Nanobody mutations against a Bet v I/Major latex protein domain-containing protein

The target was a Bet v I/Major latex protein domain-containing protein.

Target sequence: MAVFTFEDEITSTLPPAKLYNAMKDADSLTPKIIDDVKSVEIVEGNGGPGTIKKLTIVEDGETKFILHKVEAIDEANYAYNYSVVGGVALPPTAEKITFETKLVEGPNGGSIGKLSMEKPSLSCTRWRQ

Starting nanobody, numbered sequentially along its chain: QVQLVESGGALVQPGGSLRLSCAASGFTFSSSDMRWYRQAPGKEREWVAGIEAGDDNTSYEDSVEGRFTISRDDARNTVYLQMNSLKPEDTAVYYCAAVRYGFFFGAREYWGQGTQVTVSS

Predicted structure:
Amino acid sequence: MAVFTFEDEITSTLPPAKLYNAMKDADSLTPKIIDDVKSVEIVEGNGGPGTIKKLTIVEDGETKFILHKVEAIDEANYAYNYSVVGGVALPPTAEKITFETKLVEGPNGGSIGKLSMEKPSLSCTRWRQ
Amino acid sequence: QVQLVESGGALVQPGGSLRLSCAASGFTFSSSDMRWYRQAPGKEREWVAGIEAGDDNTSYEDSVEGRFTISRDDARNTVYLQMNSLKPEDTAVYYCAAVRYGFFFGAREYWGQGTQVTVSS
């Protein structure tokens, strides 16, 4: 069974503690590297694992949203795992797509954010009615 | 800014063939999964086919498997849908879509404006 892993990195001028808290915070993601995200709000839960967050996206004048579920929080290591469970990004046959994120110190006191997703070949893109 | 522009839709008779194209710009095409959807009048949009970035693995909705073939050309930033043995049930507006992955939003899907395919006897 083949496994496809997607990985990505971002940089931010915010120190890891500040960026991590902004990622956990229900109110908003404020770093300039988050284009098009207007707001993040908790719609279920208290911020811990199981919490559902709604990210509001504005694209070409239209408002859309993405639902995230908080899967795991590890503050000591600046790790934050979440799933896309609804909204514009979720394939019709998928129940969720899970992502792992971690922040480390970057140059000049900023942050490097590392994202990984494990996608089994065909199972992440498998579609049925 | 992401743009997806479909072309190739036409009126054809049952049993005929069409090749749809989708020209992409404004994002890194080679790292994006590409999909085709369709929507018939009065019906919900349905997924038709997908092709993964990188390894070009393909998948199809059951009613089109064996008749439709999705392919991509990363050098031309284009995805294709070859549609053979067309049936009246295939009549729909066909939409190209791109899935981009990112740190904060996870996965995000972008759409073209669609191209009309009509299969009538």

None of these binders was made or assayed, so every structure and outcome is a computed prediction.

Trial 1 introduced A53S in the binder's CDR2, and predicted affinity increased greatly. Alanine and serine both only grazed target Phe4, so their own contacts did not explain the gain. Elsewhere, binder Glu52 settled against Phe4, binder Asn57 against target Ser123, and binder Arg45 formed a salt bridge with target Glu62, which suggested an indirect effect on the pose. This design became the baseline.

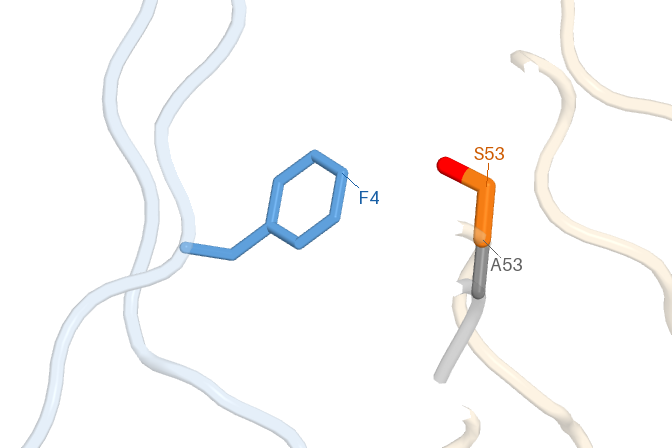
A53S beside target Phe4, with the old side chain gray, the new one orange and the target blue. Here and below, any dashes link polar atoms that lie close in one sampled model; the text goes by what most predictions agree on, which may be fewer bonds.

Trial 2, S53A/N57S in CDR2, scored below the baseline and was dropped. Binder Asn57 had hydrogen-bonded to target Ser121 and rested on Ser123, whereas the shorter serine bonded to the backbone of target Leu122. The restored Ala53 lay against target Phe4. Because this trial also undid A53S, the loss could not be assigned to N57S.

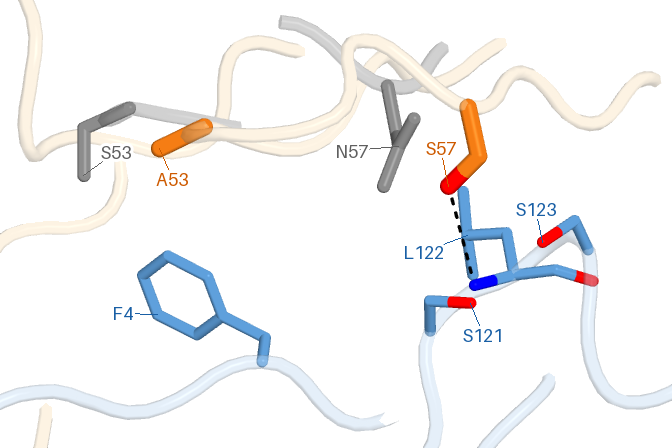
S53A/N57S with target Phe4, Ser121, Leu122 and Ser123.

In trial 3, F105V in CDR3 left predicted affinity about the same. The phenylalanine had no consistent partner, while valine met target Ile34 and Leu55 and made a backbone hydrogen bond to His68. Losses elsewhere, including binder Tyr101's contact with target Phe99, may have offset these gains. The baseline was unchanged.

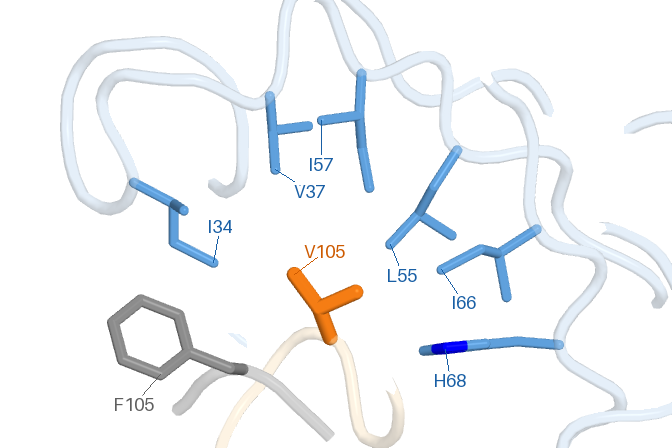
F105V among target Ile34, Leu55, Ile57 and His68.

Trial 4 made F103W in CDR3 and was predicted to bind far worse. Binder Phe103 occupied a largely hydrophobic pocket that included target Ile10, Met23, Thr101, Gly113 and Leu115. Tryptophan touched the same lining, but its backbone hydrogen bond went to target Tyr82 instead of Asp8, and neighboring binder Phe104 lost target Ile10. The larger ring probably crowded the pocket and shifted the loop. Phenylalanine stayed.

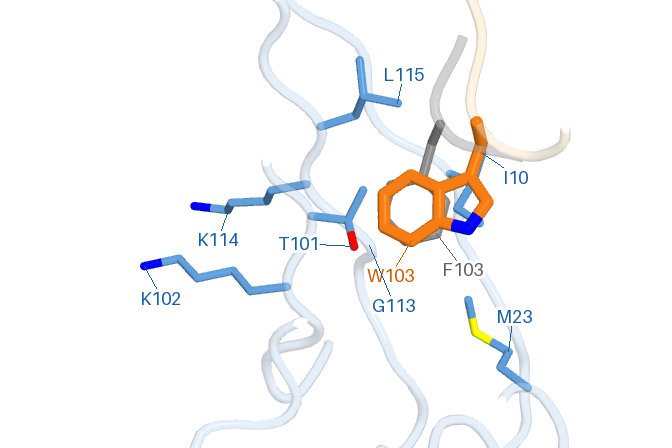
F103W with target Ile10, Met23, Thr101 and Leu115.

Trial 5 combined F105V/E109L in CDR3 and was predicted to improve binding. Binder Val105 again engaged target Leu55 and His68. Binder Glu109 had touched target Ala89, and leucine covered both Val88 and Ala89. Since F105V alone had been neutral, the gain probably came from E109L, at least alongside valine: a hydrocarbon side chain suits this nonpolar patch better than a carboxylate, which is costly to remove from water. Both mutations entered the baseline.

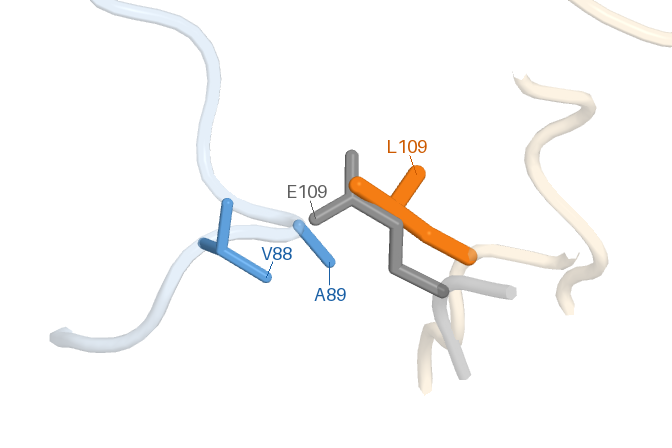
E109L next to target Val88 and Ala89.

With F103V/R108N in CDR3, trial 6 scored far below the baseline. Valine kept target Ile10 and Leu115 but no longer reached Gly113 or Lys114. Binder Arg108 had formed salt bridges with target Asp36 and Glu59, while neutral asparagine offered hydrogen bonds to Glu59 and Lys64. An underfilled pocket, lost charge pairing or both could have been responsible, and neither mutation was kept.

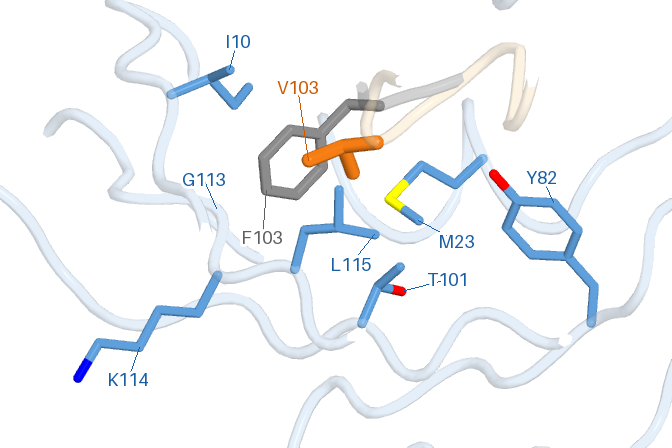
F103V with target Ile10, Tyr82, Thr101 and Leu115.

In trial 7, the CDR3 pair F103I/A107R sharply decreased predicted affinity and was discarded. The model could not place the binder reliably, leaving no new contacts to read. Binder Ala107 had sat loosely among target Ile66, Val84, Ala89, Ile97 and Phe99, a hydrophobic space plausibly unsuited to a long, charged arginine. Losing the ring at binder position 103 may also have contributed.

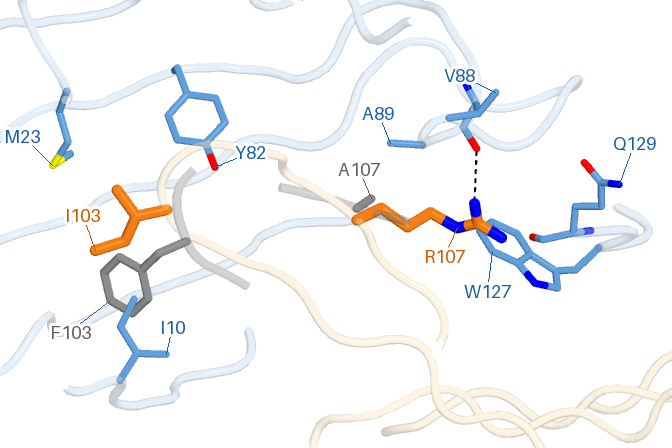
F103I/A107R with target Ile10, Met23, Tyr82, Val88 and Ala89.

Trial 8, N57S/V105I, was predicted to bind worse. In CDR2, Ser57 lost asparagine's hydrogen bond to target Ser121 and merely brushed Leu122 and Ser123. In CDR3, Ile105 kept the backbone bond to target His68 but traded Leu55 for Val37 and Ile57. N57S had now appeared in two losing pairs, which hinted at a preference for asparagine without isolating it. The baseline stood.

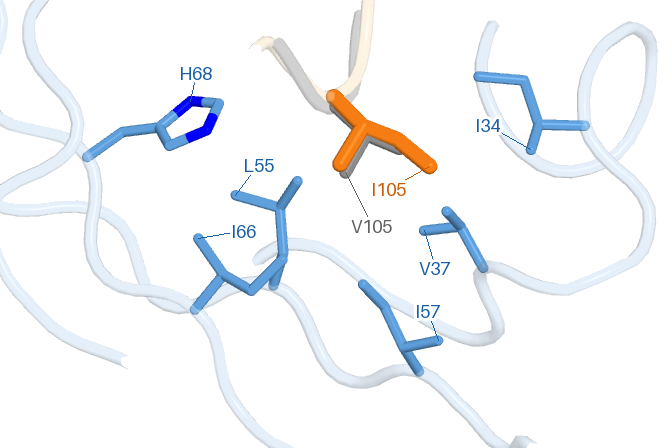
V105I among target Val37, Leu55, Ile57 and His68.

Trial 9 placed E52Y in CDR2, making the design less likely to bind, by the model. Binder Glu52 had made a salt bridge with target Lys119 and hydrogen bonds to Ser121 and the Leu122 backbone. Tyrosine lay against target Phe4, Lys119 and Leu122 and bonded to the Pro120 backbone. That packing apparently could not replace the charge pairing and original hydrogen bonds, so glutamate remained.

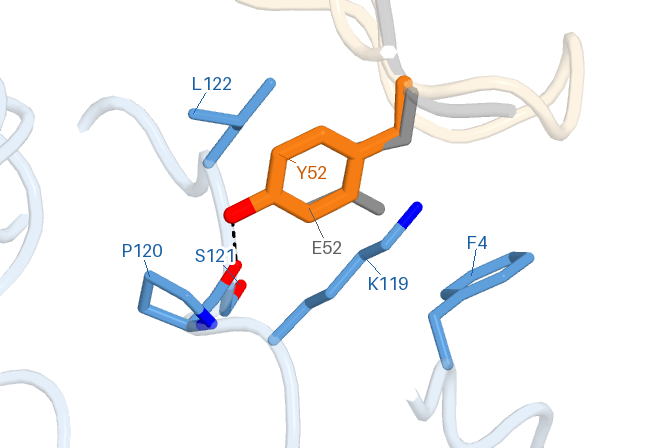
E52Y with target Phe4, Lys119, Pro120, Ser121 and Leu122.

In trial 10, A107E in CDR3 was predicted to impair binding severely. Glutamate pressed against target Val88 and Phe99, where alanine had made only glancing contacts, and binder Glu52 lost its salt bridge with target Lys119. Closer contact did not help here, probably because it buried a charge among nonpolar side chains. Alanine was retained.

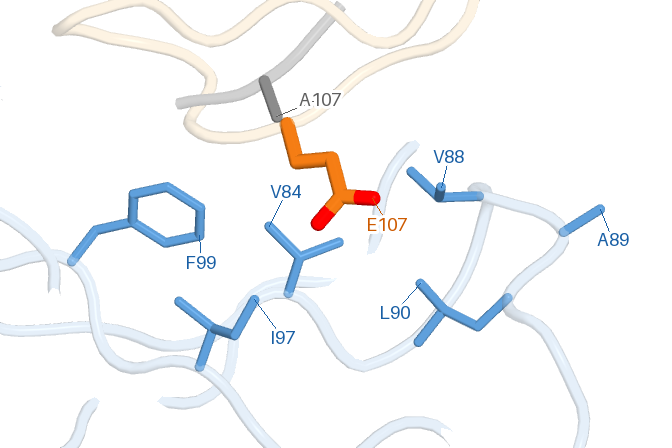
A107E among target Val84, Val88, Ile97 and Phe99.

Trial 11, D33E in CDR1, scored about level with the baseline and was not adopted. Both acids formed a salt bridge with target Lys119, although the longer glutamate leaned on Leu122 instead of Phe4. With the charge preserved, the extra length seemed to matter little.

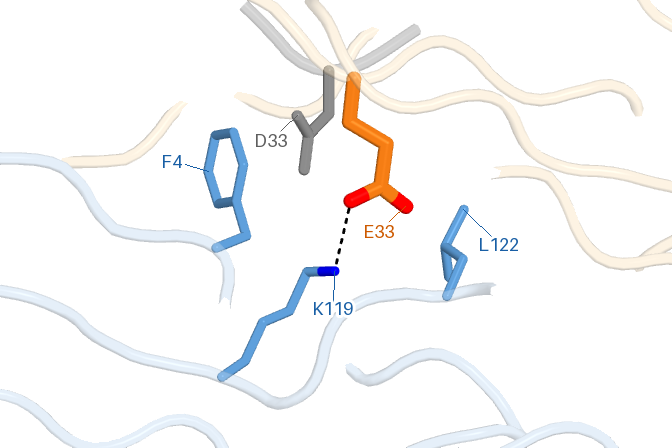
D33E with target Phe4, Lys119 and Leu122.

Trial 12 introduced S31R in CDR1 and was predicted to bind better. Serine had made no lasting contact, whereas arginine lay along target Phe6 and hydrogen-bonded to the Glu7 backbone. Its length probably let it reach this strand, with a nonpolar stem for packing and a polar tip for bonding. Binder Arg108 also gained contact with target Ile57. S31R joined the baseline.

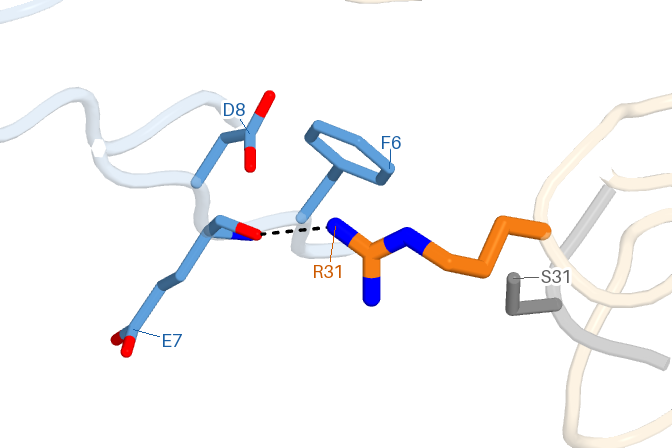
S31R beside target Phe6, Glu7 and Asp8.

In trial 13, S53R/N57M in CDR2 greatly decreased predicted affinity. Binder Arg53 reached the backbone of target Thr5 with a hydrogen bond, and Met57 touched target Phe4 and Ser123. However, target Ser121 lost its hydrogen bonds from both binder Asn57 and Glu52. Disrupting this polar network or adding bulk at position 53 could have caused the drop, and the pair was rejected.

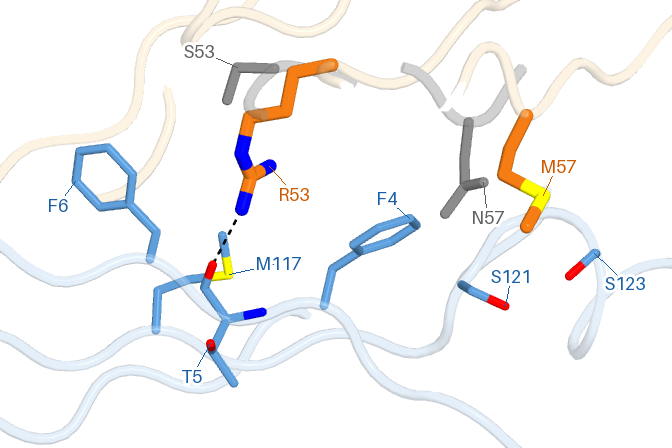
S53R/N57M with target Phe4, Thr5, Ser121 and Ser123.

Trial 14, Y101M in CDR3, scored far below the baseline. Tyrosine had rested on target Phe4, Phe6 and Met117, and methionine exchanged Phe4 for Phe99. Binder Glu52 also lost its hold on target Phe4 and Ser121. A rigid aromatic ring likely fitted the target's phenylalanines better than a flexible chain did, so tyrosine stayed.

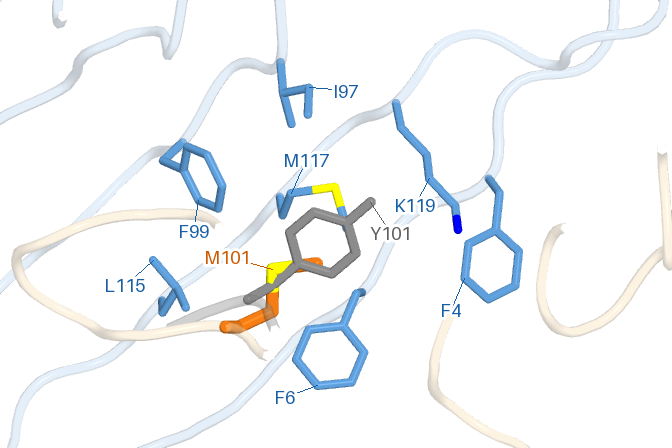
Y101M among target Phe4, Phe6, Phe99 and Met117.

Trial 15 repeated A107E, now with binder Arg31 present, and was again predicted to bind far worse. This time no dependable bound structure emerged. The result agreed with the inference that this hydrophobic space disfavors charge, and the baseline was kept.

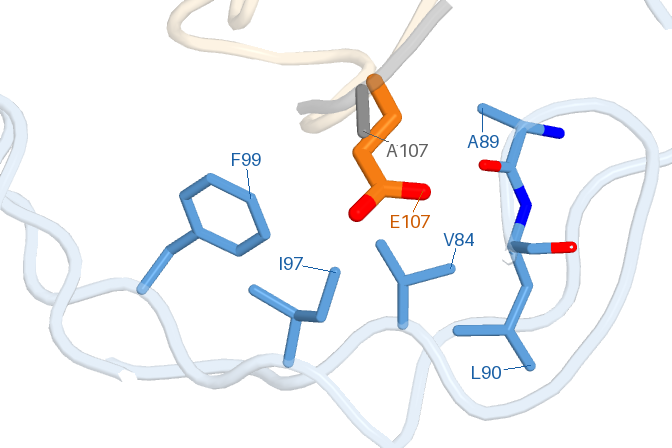
A107E with target Val84, Ala89, Leu90, Ile97 and Phe99.

In trial 16, G106V in CDR3 made binding much less likely, by the model, and was set aside. Glycine had lightly touched target Tyr82 and Phe99, and the valine design could not be positioned with confidence. Lacking a side chain, glycine fits tight spaces and unusual backbone angles, and either property might have been needed here.

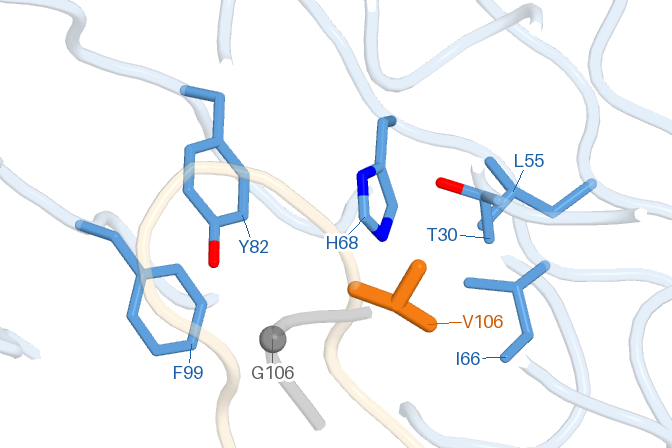
G106V with target Leu55, His68, Tyr82 and Phe99.

The best design overall came from trial 12 and carried S31R/A53S/F105V/E109L. It was predicted to bind far better than the start, with a confidently modelled interface.

Final sequence: QVQLVESGGALVQPGGSLRLSCAASGFTFSRSDMRWYRQAPGKEREWVAGIESGDDNTSYEDSVEGRFTISRDDARNTVYLQMNSLKPEDTAVYYCAAVRYGFFVGARLYWGQGTQVTVSS

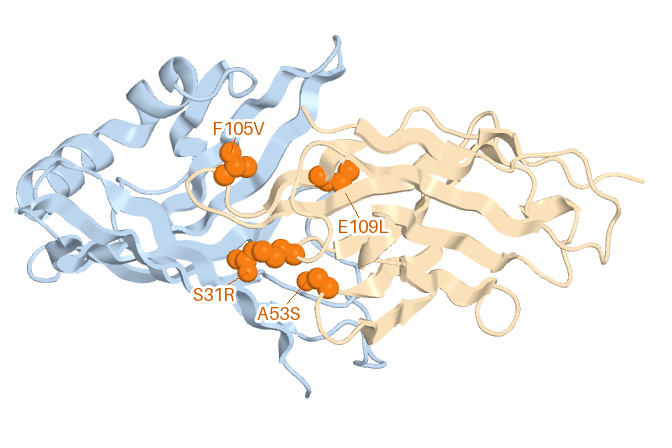
The final complex, with the target pale blue, the binder pale orange and the S31R/A53S/F105V/E109L side chains as orange spheres.

The predictions favored a binder whose CDR3 matched the target's hydrophobic surfaces in size and shape. Binder Phe103 filled the pocket by target Ile10 and Leu115, binder Tyr101 supplied a ring against target Phe4 and Phe6, and binder Leu109 covered target Val88 and Ala89. Within that loop, small Gly106 and Ala107 were preferred, while position 105 accepted valine or phenylalanine.

Around this core, the favored design paired its acidic Glu52 with target Lys119, its basic Arg108 with target Asp36 and Glu59, and its polar Asn57 with target Ser121, although positions 57 and 108 were only changed alongside others. The model also preferred a long arginine at binder position 31 and, for unclear reasons, serine at 53. It argued against charge at binder position 107, bulk at 106, a larger ring or probably a smaller side chain at 103, and losing the ring at 101 or the acid at 52.